Engineer: The target is Salmonella typhi acyl-CoA thioester hydrolase YciA: MTTMDNTPQGELVLRTLAMPADTNANGDIFGGWLMSQMDIGGAILAKEIAHGRVVTVRVEGMTFLRPVAVGDVVCCYARCVKRGTTSISINIEVWVKKVASEPIGQRYKATEALFIYVAVDPDGKPRPLPVQG

The starting antibody Fv, numbered sequentially along each chain, is: VH: EVKLEESGGGLVQPGGSMKLSCVASRFPFSIVEMNWVRQSPEKGLEWVAQIGKKYNNYATHYAESVKGRFTISRDDSKSSVYLQMNNLRAEDTGIYYCTGLGFSNWGQGTLVTVSA VL: DIVMTQAAPSVPVTPGESVSISCRSSKSLTDDDGDNLLYWFLQRPGQSPQLLIYRASTRRSGVPDRFSGSGSGTAFTLRISRVEAEDVGVYYCMQTLEPPYTFGAGTKLELK

Analyst: Nothing here is measured; all structures and outcomes are computed predictions.

Engineer: The first step is heavy-chain Ile31→Thr/light-chain Asp35→Arg. Ile31 grazes target Asp39, and Asp35 forms a salt bridge with target Lys82. True or false: binding stays about equal?

Analyst: False; predicted binding is far worse, with no reliable pose. Arginine probably turns attraction to Lys82 into repulsion, though either swap could be responsible. The start remains the reference, our best design so far.

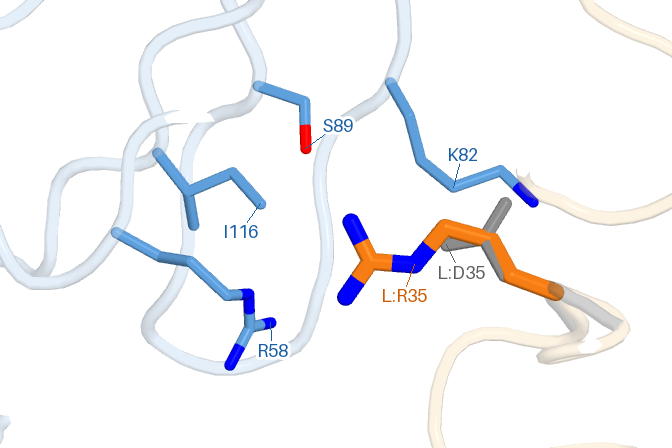
Light-chain Asp35→Arg on the earlier pose, old side chain gray and new orange, with target Arg58 and Lys82 in blue. The close-ups each come from a single predicted structure, whose polar contacts are dashed; the text goes by what most predictions agree on, which may be fewer bonds.

Engineer: Light-chain Leu37 has no steady contact. What does Leu37→Arg do to affinity?

Analyst: Nothing meaningful in the prediction, so the reference stands. The arginine approaches target Arg58, a like charge, without finding a partner.

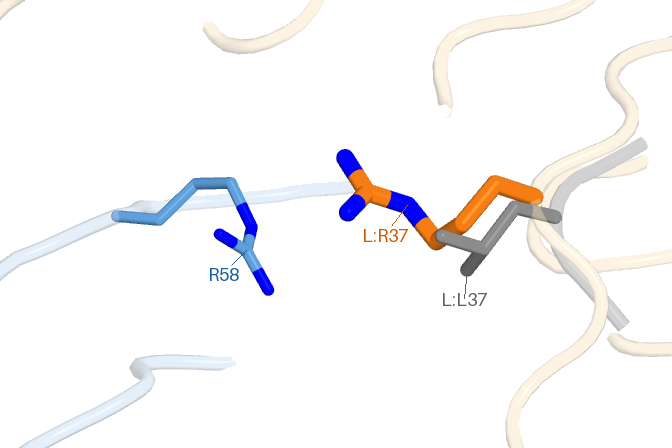
Light-chain Leu37→Arg beside target Arg58.

Engineer: How does light-chain Tyr39→Trp/Ser61→Thr affect recognition? Tyr39 hydrogen-bonds to target Glu60, and Ser61 to target Thr63 and Glu112.

Analyst: Predicted recognition suffers badly, and the pose is uncertain. Tryptophan is bulkier and lacks tyrosine's hydroxyl, which may matter, but neither swap is isolated.

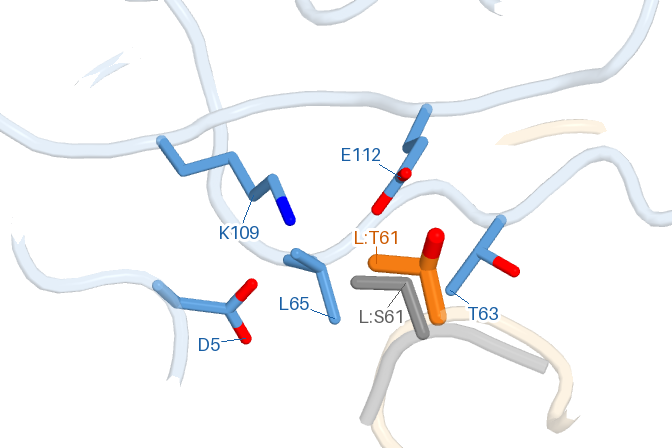
Light-chain Ser61→Thr on the earlier pose, near target Thr63, Leu65 and Glu112.

Engineer: Would heavy-chain Phe27→Leu/Ile31→Ala/light-chain Asp33→His disrupt binding? Phe27 rests against target Met35, Ile31 brushes target Asp39, and Asp33 hydrogen-bonds to target Lys82 and Ser87.

Analyst: Yes, severely in the prediction, with no dependable placement. Smaller side chains may lose packing, and histidine may fit aspartate's polar site poorly.

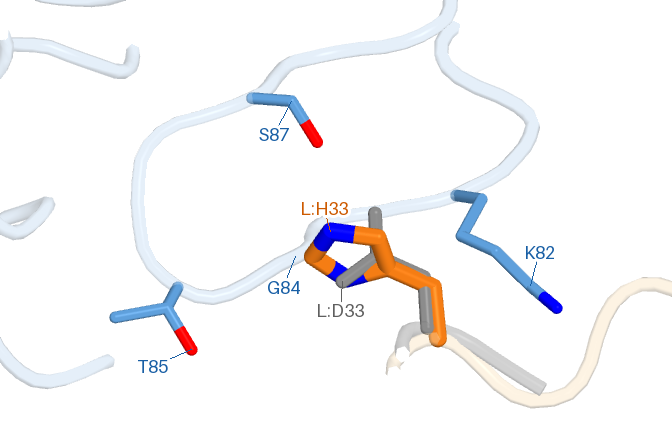
Light-chain Asp33→His on the earlier pose, near target Lys82 and Ser87.

Engineer: What would you expect from heavy-chain Val32→Thr/light-chain Arg55→Asp/Ser61→Asn? Val32 skims target Met35. Arg55 pairs with target Glu60 and touches target Leu114, close to target Arg58. Ser61 bonds to target Thr63 and Glu112.

Analyst: Expect much weaker binding. No trustworthy pose emerges, so repulsion between the new aspartate and Glu60 is only one possibility.

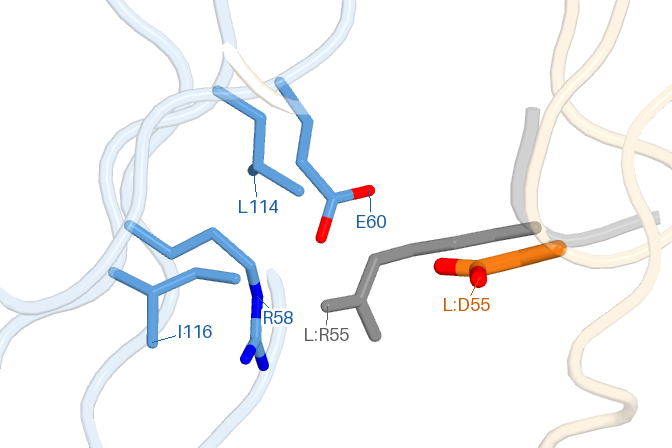
Light-chain Arg55→Asp on the earlier pose, near target Arg58, Glu60 and Leu114.

Engineer: Heavy-chain Phe27 and Pro28 both contact target Met35, and Pro28 also meets target Gly32. True or false: Phe27→Leu/Pro28→His binds about as well as the reference?

Analyst: False; modelled binding is far worse, with no settled pose. Together the swaps may spoil the nonpolar fit around Met35.

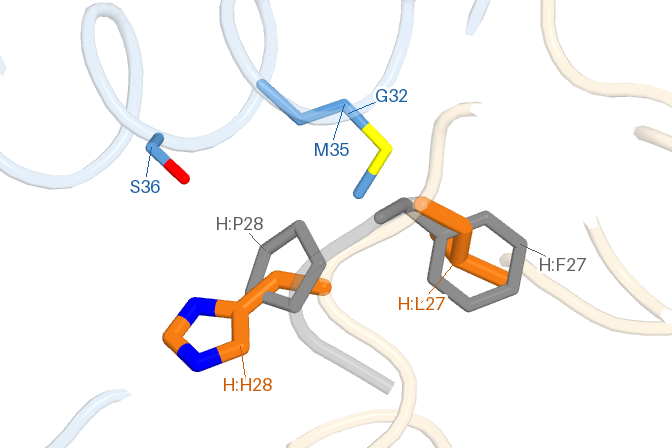
Heavy-chain Phe27→Leu/Pro28→His on the earlier pose, near target Gly32, Met35 and Ser36.

Engineer: What does heavy-chain Pro28→Tyr/light-chain Leu37→Arg do to affinity? Pro28 lies against target Gly32 and Met35, while Leu37 lacks a partner.

Analyst: It raises predicted affinity, and both swaps enter the reference. Tyr28 keeps proline's contacts, reaches target Ser36 and hydrogen-bonds to target Asp39. Arg37, still near target Arg58, forms a salt bridge with target Glu60, while light-chain Ser61 loses its backbone bond to target Thr63. Arg37 alone is neutral, so tyrosine's reach along the helix probably helps, though the two may cooperate.

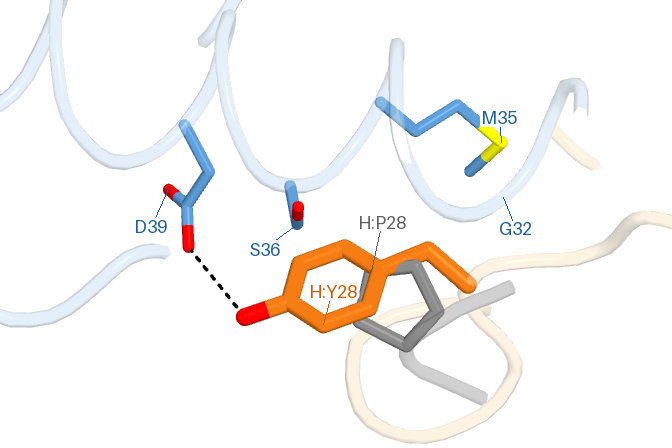
Heavy-chain Pro28→Tyr with target Gly32, Met35, Ser36 and Asp39.

Engineer: How does heavy-chain Leu101→Tyr/light-chain Asp33→Asn affect recognition? Leu101 nestles among target Met35, Val59 and Met62; Asp33 bonds to target Lys82 and Ser87.

Analyst: Predicted recognition falls sharply, leaving no credible pose. Tyrosine may crowd that hydrophobic patch, or losing the negative charge near Lys82 may hurt.

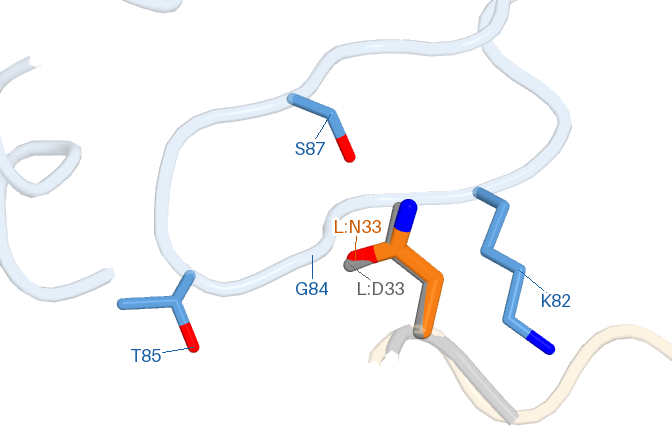
Light-chain Asp33→Asn on the earlier pose, near target Lys82 and Ser87.

Engineer: Would light-chain Arg55→His disrupt binding? That arginine has the salt bridge to target Glu60, beside target Arg58 and Leu114.

Analyst: No, it enhances predicted binding and joins the reference. His55 only brushes those three residues. With light-chain Arg37 also near Arg58, easing the crowding of positive charges may outweigh the lost bridge.

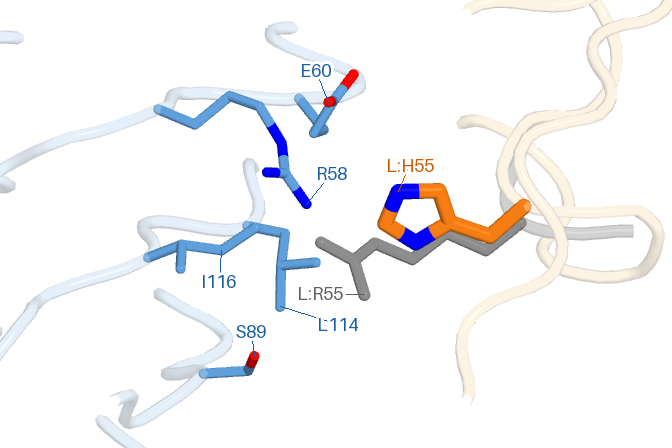
Light-chain Arg55→His with target Arg58, Glu60 and Leu114.

Engineer: What would you expect from heavy-chain Arg26→Gln/light-chain Asp35→Asn? Arg26 touches target Phe30 and bonds backbone to backbone with target Gly32; Asp35 pairs with target Lys82.

Analyst: Expect far weaker binding, with no reliable pose. Neutral asparagine cannot keep the salt bridge, a plausible cause.

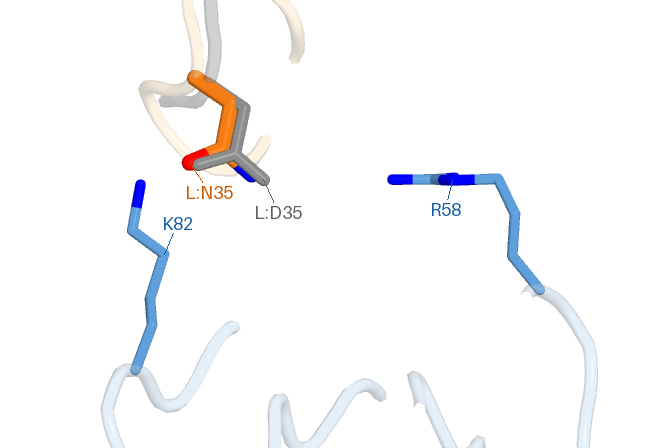
Light-chain Asp35→Asn on the earlier pose, near target Arg58 and Lys82.

Engineer: Take heavy-chain Arg26→Gln alone, at that same contact with target Phe30 and Gly32. True or false: binding is about equal?

Analyst: True, as modelled, and the reference stays. Glutamine keeps both contacts and adds a hydrogen bond to target Gly31's backbone. That points to light-chain Asp35→Asn as the previous step's problem.

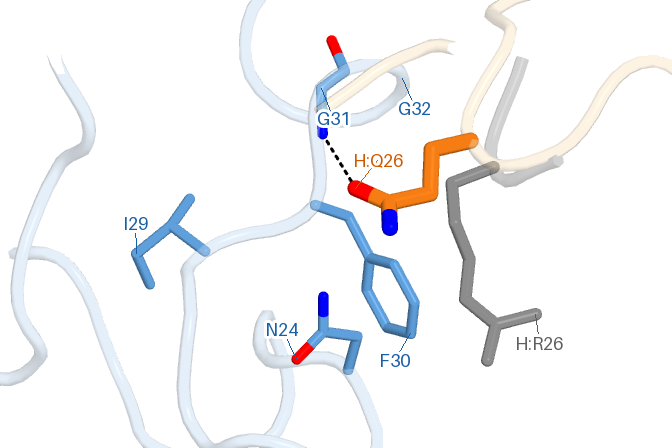
Heavy-chain Arg26→Gln with target Phe30, Gly31 and Gly32.

Engineer: How does light-chain Arg37→Lys/Ser61→Thr affect recognition? Arg37 now sits near target Arg58 without its salt bridge; Ser61 touches target Thr63 and bonds to target Glu112.

Analyst: Predicted recognition suffers greatly. Lys37 pairs with target Glu60, and Thr61 adds contact with target Leu65 and a backbone bond to Thr63, while light-chain Tyr54 loses target Leu114. These contacts don't explain so large a drop.

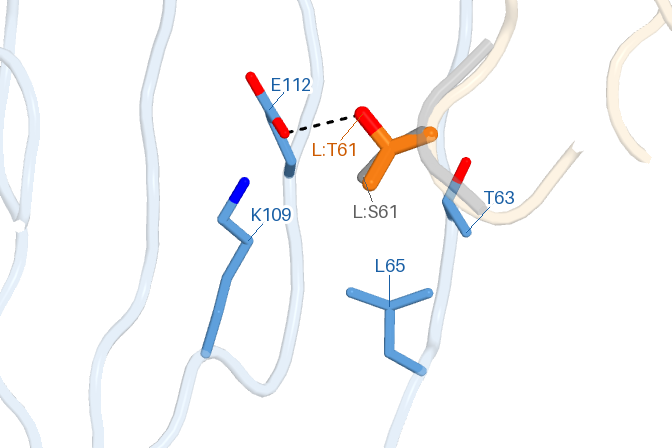
Light-chain Ser61→Thr with target Thr63, Leu65 and Glu112.

Engineer: Would heavy-chain Arg26→Gln/Lys54→Glu/light-chain Thr58→Ile disrupt binding? Only Arg26 has steady contacts, with target Phe30 and Gly32.

Analyst: No, predicted binding improves, and the reference takes all three. Gln26 keeps those contacts, while Glu54 and Ile58 make no lasting ones. Gln26 alone is neutral, suggesting a role for at least one of the others, but the contacts leave the gain unexplained.

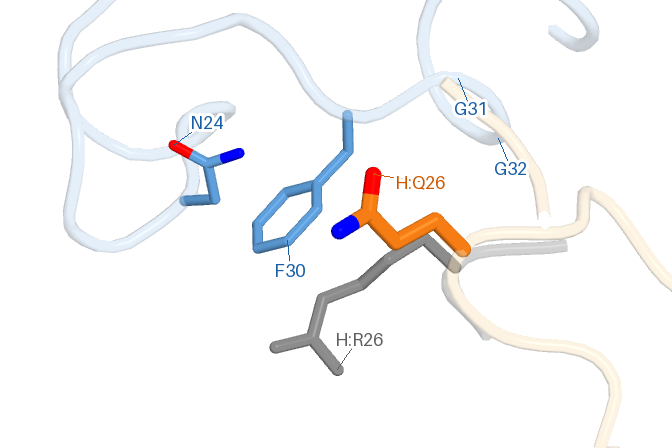
Heavy-chain Arg26→Gln with target Asn24, Phe30, Gly31 and Gly32.

Engineer: What would you expect from light-chain Arg60→Tyr? The arginine touches target Gly61 and hydrogen-bonds to target Thr63 and the backbone of target Met62.

Analyst: Expect much weaker binding. Tyrosine lies against all three and keeps the Met62 bond, and heavy-chain Ile31 gains contact with target Val59. However, the Thr63 bond disappears. Packing apparently cannot replace that bond or arginine's charge.

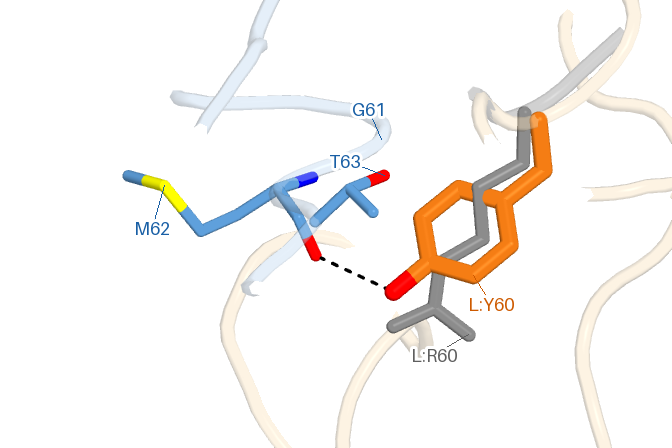
Light-chain Arg60→Tyr with target Gly61, Met62 and Thr63.

Engineer: Consider heavy-chain Tyr28→Met/Lys53→Pro/light-chain Asp35→Ile. The old residues bond to the target's Asp39, Val57 backbone and Lys82, respectively. True or false: binding is about equal?

Analyst: False; computed binding is far worse. Met28 stays on the helix but loses Asp39, Pro53 lets go of Val57, and Ile35 touches Lys82 without a salt bridge. Nearby contacts also shift. Any of the three lost polar links could contribute.

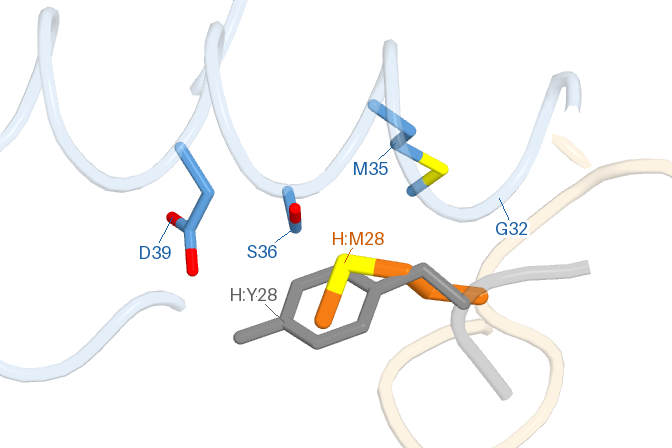
Heavy-chain Tyr28→Met with target Gly32, Met35, Ser36 and Asp39.

Engineer: What does heavy-chain Gly52→Leu/Gly102→Ser do to affinity? Gly52 has no regular partner; Gly102 bonds backbone to backbone with target Val59.

Analyst: Predicted affinity holds steady, so neither swap is kept. Leu52 finds no partner, while Ser102 bonds to Val59's backbone and touches target Glu60. New hydrogen bonds elsewhere, to target Gly124 and Glu60, may offset lost packing against target Val57 and Met62.

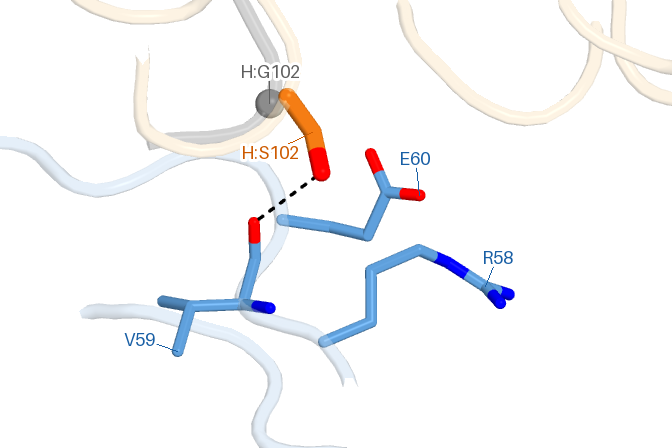
Heavy-chain Gly102→Ser with target Arg58, Val59 and Glu60.

Engineer: Which design is best overall?

Analyst: The one carrying heavy-chain Arg26→Gln/Pro28→Tyr/Lys54→Glu and light-chain Leu37→Arg/Arg55→His/Thr58→Ile. It is predicted to bind far better than the start, with a confidently modelled interface: VH: EVKLEESGGGLVQPGGSMKLSCVASQFYFSIVEMNWVRQSPEKGLEWVAQIGKEYNNYATHYAESVKGRFTISRDDSKSSVYLQMNNLRAEDTGIYYCTGLGFSNWGQGTLVTVSA VL: DIVMTQAAPSVPVTPGESVSISCRSSKSLTDDDGDNRLYWFLQRPGQSPQLLIYHASIRRSGVPDRFSGSGSGTAFTLRISRVEAEDVGVYYCMQTLEPPYTFGAGTKLELK

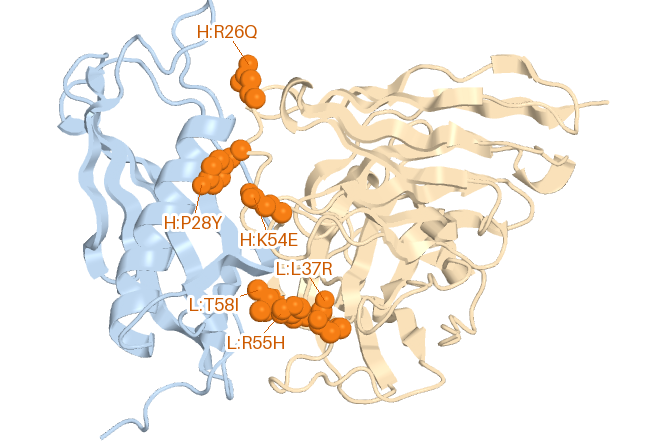
The final complex, target pale blue and binder pale orange, with side chains that differ from the start as orange spheres.

Engineer: What does this target want from a binder?

Analyst: Along the target helix from Gly32 to Asp39, the predictions favor heavy-chain Tyr28, which offers both a broad ring and a hydrogen-bonding tip. They also favor keeping hydrophobic heavy-chain Phe27 and Leu101, the latter against target Met35, Val59 and Met62.

Along the target's strands, they favor polar partners. Heavy-chain Lys53 and Gly102 bond to the target backbone, light-chain Tyr39 to target Glu60, and light-chain Arg60 to target Met62 and Thr63. Small light-chain Ser61 suits target Glu112, and acidic light-chain Asp33 and Asp35 suit the area around target Lys82. Near target Arg58, histidine beats arginine at light-chain 55 when light-chain Arg37 is present.

The predictions argue most directly against tyrosine at light-chain 60. Every variant altering light-chain Asp33, Asp35 or Ser61, or heavy-chain Phe27 or Ile31, also fares far worse, but those swaps always come with others, so each warning is less certain.